The target is a DUF1064 domain-containing protein from Planctomycetia.

Target sequence: MNATEKRFEQNVLWTLKAAGEVKSWRYEAVKFRLANNTFYTPDFMVNRADGLVEFVDVKGSGGWEQHTRIKIKVCAEQYPEFVFAGYTEARGSRNRGEFNREEF

Starting nanobody, numbered sequentially along the chain: QVKLEESGGGLVQAGRSLRLSCAASEHLSSLLYMGWFRQAPGKERESVAVINMSNGKPSYADSVKGRFTISRDNAKKTLYLQMNSLKPEDTAVYYCAADKERFGGNLSWGQGTQVTVSS

Every structure and every effect on binding described here is a computer prediction, not a measurement.

Would mutating the nanobody's tyrosine 33 to serine, serine 59 to tyrosine, arginine 102 to asparagine and glycine 105 to histidine compromise its hold on the target?

Result: Yes, the predicted hold is weaker, so the starting nanobody remains the template, the best design so far. In it, Tyr33 in CDR1 rests against the target's helical Thr15, Leu16 and Ala19, and Ser59 in CDR2 hydrogen-bonds to the backbone of target Ala18. The variant has no reliable pose, but both contacts may suffer.

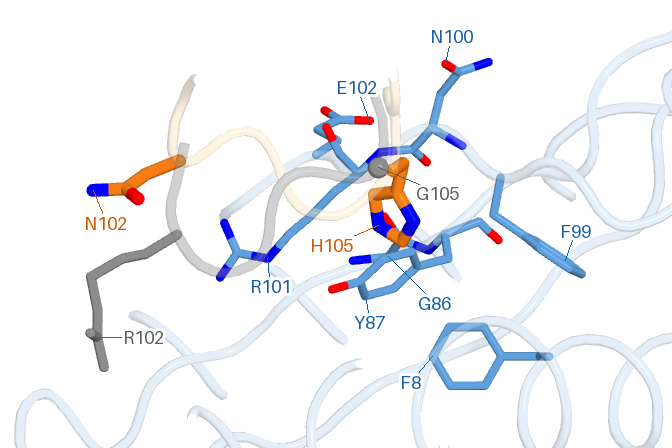
Arginine 102 to asparagine and glycine 105 to histidine, overlaid on the template's pose near target Tyr87 and Phe99 to Arg101, with old side chains gray, new ones orange and target residues blue. Only one of the repeated predictions is pictured each time, with dashes for its possible hydrogen bonds; the text counts only contacts that most of the models share.

Is tyrosine 33 to methionine, with arginine 102 to histidine, an upgrade?

Result: No, a predicted downgrade, with no dependable pose. Arg102 in CDR3 only grazes target Glu21 and Asp50. Methionine is hydrophobic but may cover the helix less well than a flat ring.

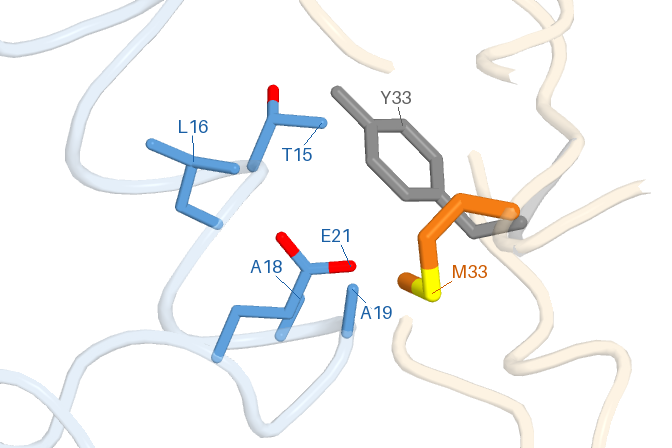
Tyrosine 33 to methionine, overlaid on the template's pose near target Thr15, Leu16 and Ala19.

Do asparagine 52 to leucine and glycine 105 to arginine make a better, worse or equivalent binder?

Result: A worse binder, as modelled, and its placement is uncertain. Asn52 in CDR2 hydrogen-bonds to the backbone of target Ala19, which a leucine side chain cannot do. Gly105 in CDR3 skims target Phe99 to Arg101, where arginine may be too bulky.

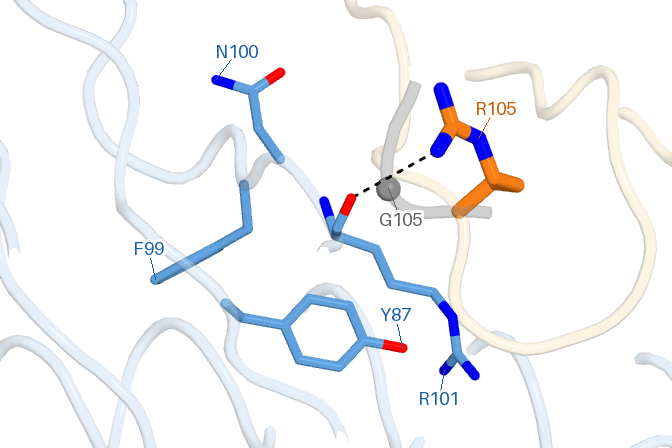
Glycine 105 to arginine, beside target Tyr87, Phe99 and Arg101.

Does combining asparagine 52 to tyrosine, arginine 102 to threonine, phenylalanine 103 to leucine and glycine 105 to alanine raise binding?

Result: It doesn't; predicted binding falls and no clear pose emerges. The template's Phe103 in CDR3 lies against target Glu21 and Arg48, and its backbone bonds to target Tyr87 and Arg101. Leucine may fill that space poorly, though any of the four mutations could be responsible.

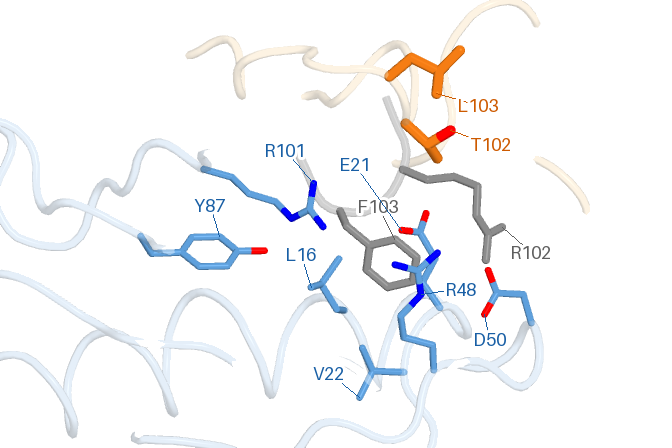
Phenylalanine 103 to leucine and arginine 102 to threonine, overlaid on the template's pose near target Glu21, Arg48 and Asp50.

Could tyrosine 33 to phenylalanine, with arginine 102 to leucine, weaken the interaction?

Result: Yes, it is predicted to weaken, and the pose is unresolved. Phenylalanine keeps the ring that meets the target helix, while leucine removes a positive charge near target Glu21 and Asp50. The contacts do not reveal which matters.

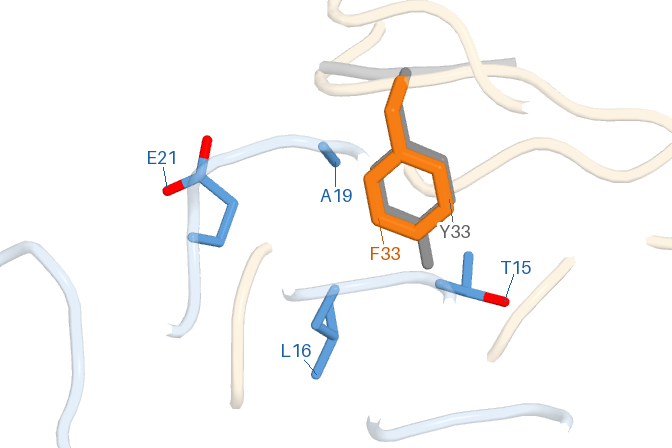
Tyrosine 33 to phenylalanine, beside target Thr15, Leu16 and Ala19.

Would tyrosine 33 to asparagine, with asparagine 106 to threonine, hurt the binder's grip?

Result: Yes, the computed grip loosens, without a trustworthy pose. Asn106 in CDR3 only brushes target Phe99 to Arg101, so the likelier cost is a small polar residue replacing Tyr33 on a largely nonpolar patch.

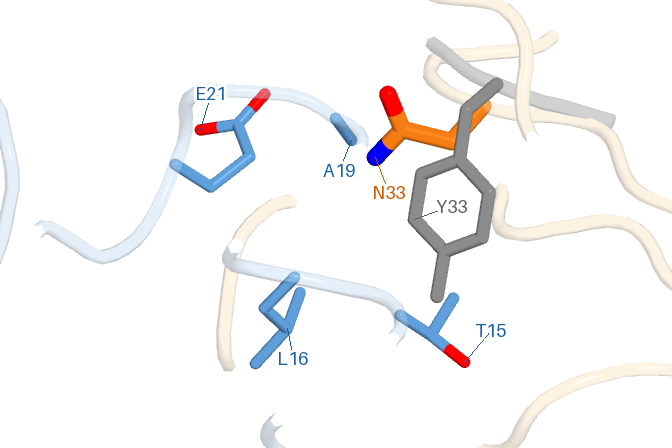
Tyrosine 33 to asparagine, beside target Thr15, Leu16 and Ala19.

Would leucine 32 to phenylalanine, tyrosine 33 to isoleucine, arginine 102 to leucine and phenylalanine 103 to tyrosine compromise the hold?

Result: Yes, the modelled hold weakens and the binder's position is unclear. Leu32 in CDR1 has no consistent contact to lose, but both rings that lie against the target, at 33 and 103, change together.

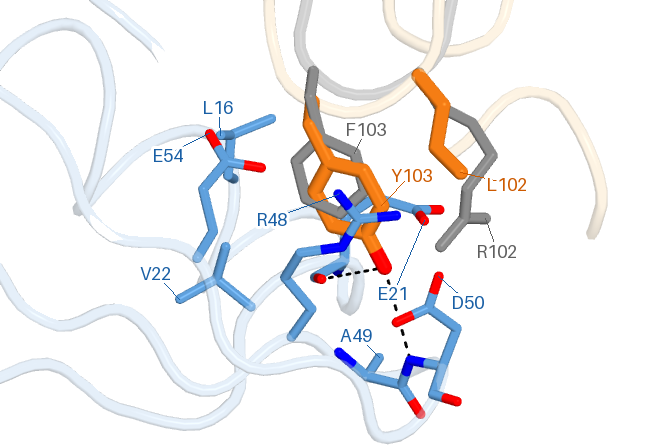
Phenylalanine 103 to tyrosine and arginine 102 to leucine, near target Glu21, Arg48 and Asp50.

Is phenylalanine 103 to leucine, with glycine 105 to glutamate, an upgrade?

Result: No, a downgrade in the prediction, which settles on no pose. The ring against target Glu21 and Arg48 is gone, and glutamate may crowd the target strand around Phe99.

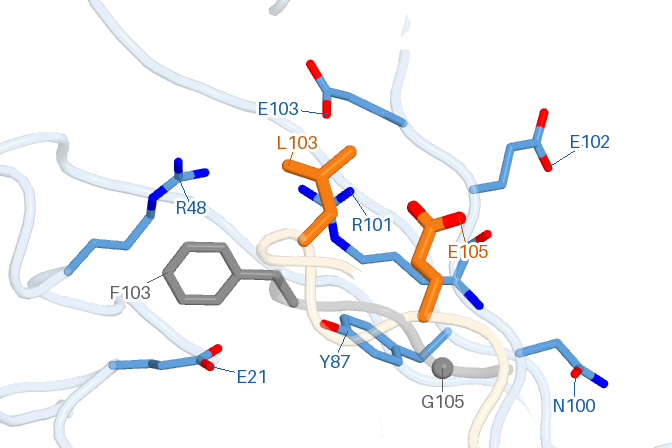
Phenylalanine 103 to leucine and glycine 105 to glutamate, overlaid on the template's pose near target Glu21, Arg48 and Arg101.

Do valine 50 to isoleucine, phenylalanine 103 to histidine, glycine 105 to alanine and asparagine 106 to phenylalanine give a better, worse or equivalent binder?

Result: A worse predicted binder, with no credible pose. Val50 in CDR2 sits against target Ala18 and Ala19, where isoleucine adds bulk, and histidine makes position 103 more polar. The four effects cannot be separated.

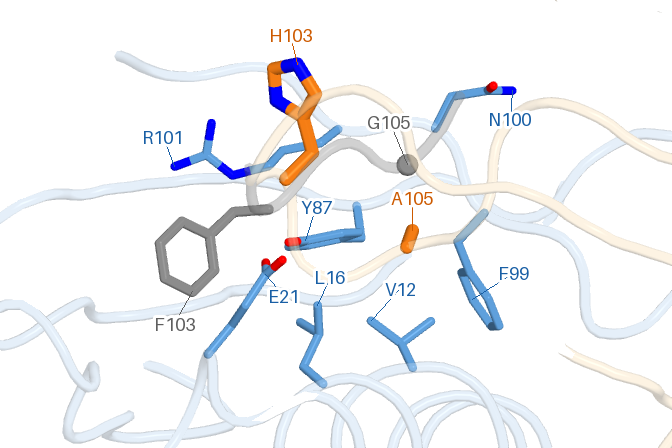
Phenylalanine 103 to histidine and glycine 105 to alanine, overlaid on the template's pose near target Glu21, Tyr87 and Phe99.

Does combining tyrosine 33 to phenylalanine, arginine 102 to proline, glycine 104 to serine and asparagine 106 to arginine raise binding?

Result: It does in the prediction, and this design becomes the template. Where Asn106 made only glancing contact, Arg106 lies along target Glu98 and Phe99 and hydrogen-bonds to Asn100 and the Phe99 backbone. Pro102 presses on target Glu21 and may stiffen CDR3, while Ser104 lightly touches target Tyr87, Phe99 and Arg101. Phe33 keeps target Thr15 and Ala19 but loses Leu16. Arginine's long reach and hydrogen-bond donors plausibly help, though no mutation is tested alone.

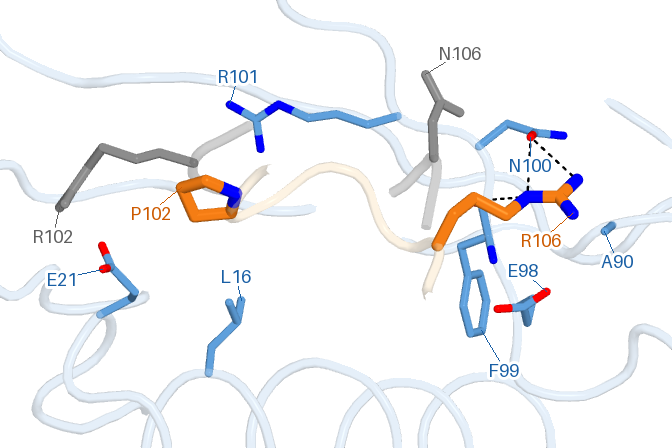
Asparagine 106 to arginine and arginine 102 to proline, near target Glu21, Glu98, Phe99 and Asn100.

Could phenylalanine 33 to threonine, valine 50 to asparagine, serine 59 to alanine and phenylalanine 103 to tyrosine weaken the interaction?

Result: Yes, the computed interaction is weaker. Thr33 trades target Thr15 for Ala18, and positions 50 and 59 both leave target Trp14. Tyr103 keeps its neighbours and adds a hydrogen bond to the target's Glu21 backbone, so poorer coverage of the helix is a plausible cause.

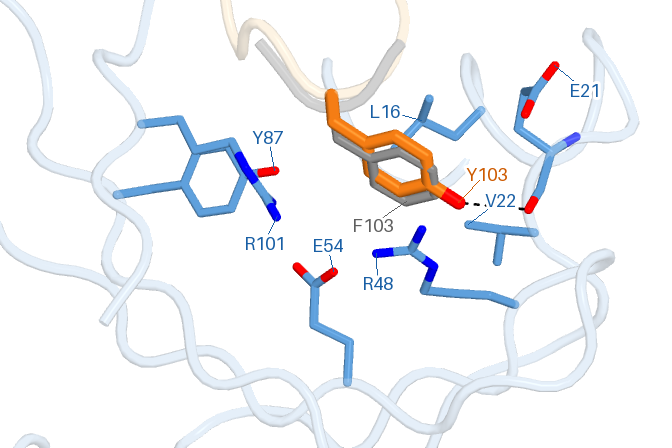
Phenylalanine 103 to tyrosine, among target Leu16, Glu21, Val22, Arg48 and Arg101.

Would leucine 32 to isoleucine, proline 102 to serine, phenylalanine 103 to tryptophan and glycine 105 to serine hurt the grip?

Result: Yes, the predicted grip is far weaker and the pose becomes unreliable. In the template, Phe103 nestles among target Leu16, Glu21, Val22, Arg48 and Arg101, and Gly105 shares a backbone hydrogen bond with target Phe99. Larger side chains may fit neither spot, and losing Pro102 may loosen the loop.

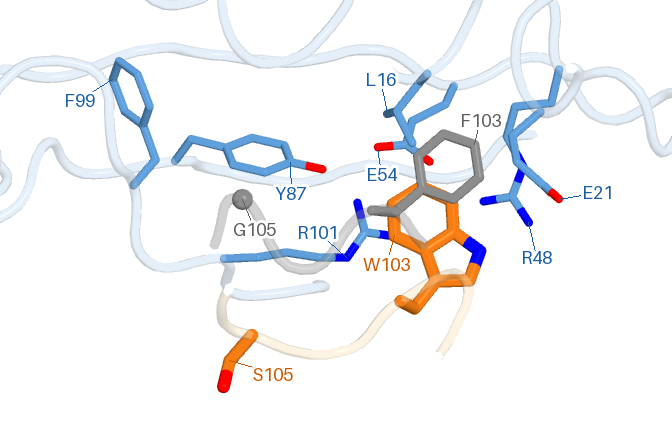
Phenylalanine 103 to tryptophan and glycine 105 to serine, overlaid on the template's pose near target Glu21, Arg48 and Phe99.

Would glycine 105 to alanine, with arginine 106 to leucine, compromise the hold?

Result: Yes, severely in the prediction, leaving no convincing pose. Leucine's side chain cannot hydrogen-bond as arginine's can near target Phe99 and Asn100, and even alanine's methyl group may disturb the backbone pairing at 105.

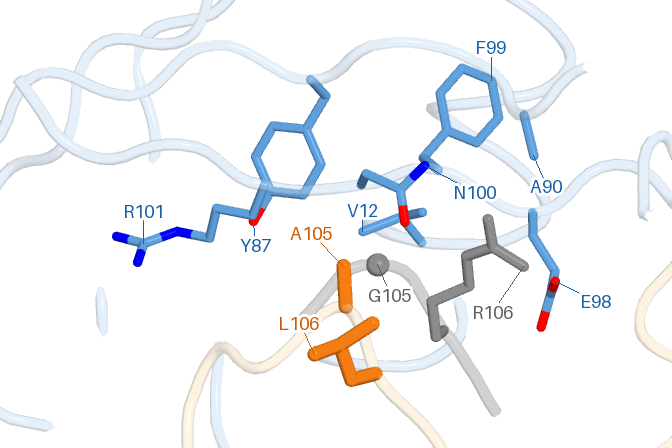
Glycine 105 to alanine and arginine 106 to leucine, beside target Glu98, Phe99 and Asn100.

Is lysine 57 to serine, with aspartate 99 to alanine, an upgrade?

Result: Yes, a large predicted upgrade, and the new template. Position 57 in CDR2 makes no steady contact before or after, and Ala99 in CDR3 gives up aspartate's faint contact with target Leu16. The effect looks indirect: Phe33 regains target Leu16, Val50 shifts from target Trp14 to Ala19, and Ser59 bonds to the target's Ala18 backbone again. Removing a charge beside hydrophobic Leu16 may help.

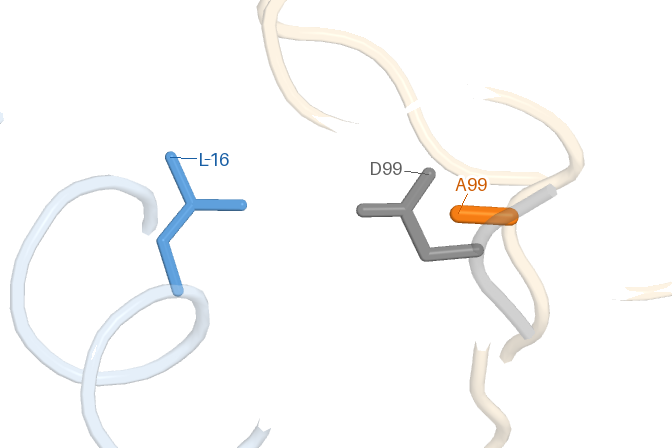
Aspartate 99 to alanine, near target Leu16.

Do leucine 32 to valine and serine 54 to glycine make a better, worse or equivalent binder?

Result: A much better binder, as computed, and both mutations join the template. Val32 rests on target Glu21 as Leu32 now did, and position 54 in CDR2 stays clear of the target. Phe33 and the Phe103 backbone gain contacts with target Glu21, while framework Glu44 loses its salt bridge to target Arg7. The loops may settle better, but the contacts hardly explain so large a gain.

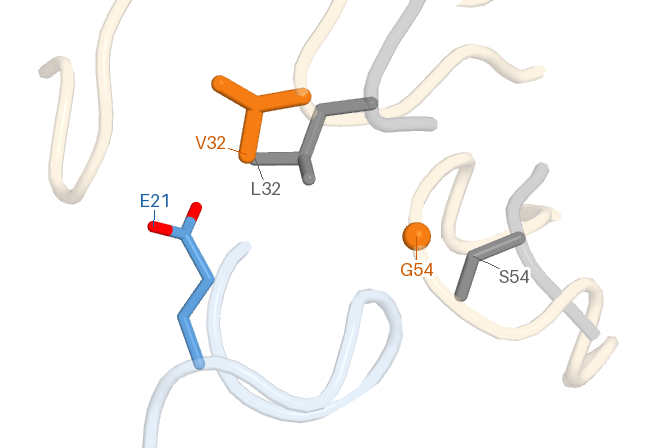
Leucine 32 to valine and serine 54 to glycine, with target Glu21.

Does asparagine 52 to aspartate, with glycine 105 to aspartate, raise binding?

Result: It doesn't; predicted binding drops sharply, with no firm pose. Aspartate lacks the amide donor that Asn52 can offer the target's Ala19 backbone, and at 105 it puts bulk and charge where the binder pairs with target Phe99.

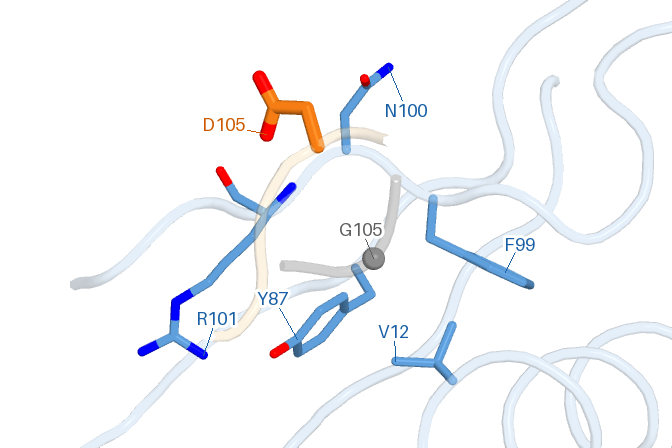
Glycine 105 to aspartate, overlaid on the template's pose near target Tyr87, Phe99 and Arg101.

Could phenylalanine 33 to histidine, serine 59 to isoleucine, proline 102 to lysine and phenylalanine 103 to tyrosine weaken the interaction?

Result: Yes, it is predicted to weaken greatly. His33 hydrogen-bonds to target Glu21 but leaves Thr15 and Leu16. Tyr103 bonds to target Arg48 but leaves Val22, and Arg106 slips off target Glu98. Contacts at 59 and 102 are unchanged. The new hydrogen bonds apparently do not repay the lost packing.

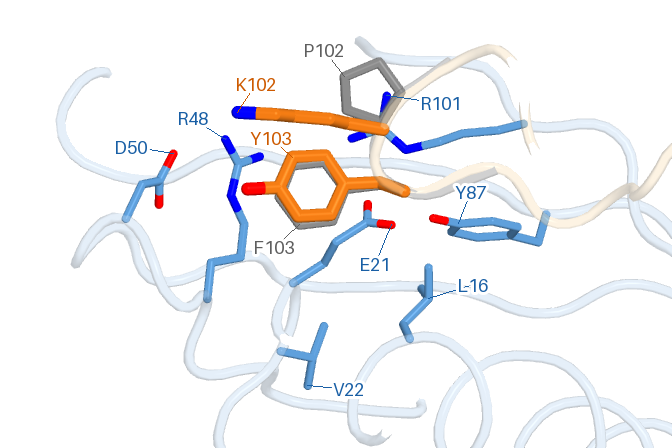
Phenylalanine 103 to tyrosine and proline 102 to lysine, near target Glu21, Val22 and Arg48.

The best design overall carries Val32, Phe33, Gly54, Ser57, Ala99, Pro102, Ser104 and Arg106. It is predicted to bind far better than the starting nanobody, with a confidently modelled interface.

Final sequence: QVKLEESGGGLVQAGRSLRLSCAASEHLSSLVFMGWFRQAPGKERESVAVINMGNGSPSYADSVKGRFTISRDNAKKTLYLQMNSLKPEDTAVYYCAAAKEPFSGRLSWGQGTQVTVSS

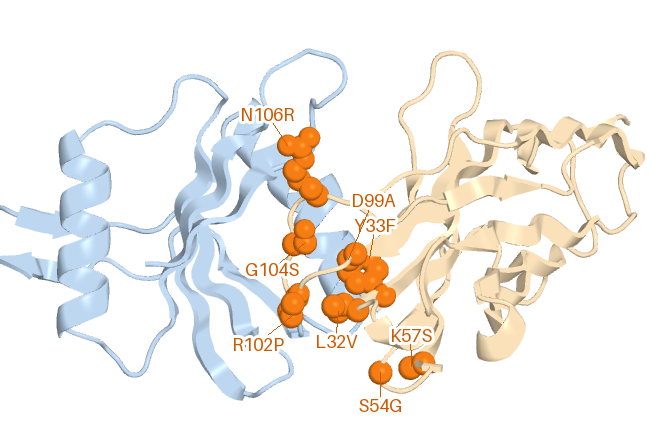
The final complex, target pale blue and binder pale orange, with side chains that differ from the start as orange spheres.

On the target's helix, from Thr15 to Ala19, the predictions favor a nonpolar ring at binder position 33, compact Val50, and Asn52 to bond to the backbone. Beside target Glu21, they favor Val32 and Pro102, with Phe103 reaching Val22, Arg48 and Arg101. Along target Glu98 to Asn100, they favor Gly105 for backbone pairing and Arg106 for packing and hydrogen bonds, supported by bonds from binder Leu107 and Trp109 to target Glu98. Small, uncharged residues at binder positions 54, 57 and 99 accompany the largest gains.

The predictions argue against polar or nonaromatic residues at 33, any side chain at 105, and replacing Asn52, Phe103 or Arg106. Because every design changes several residues at once, these preferences remain inferences.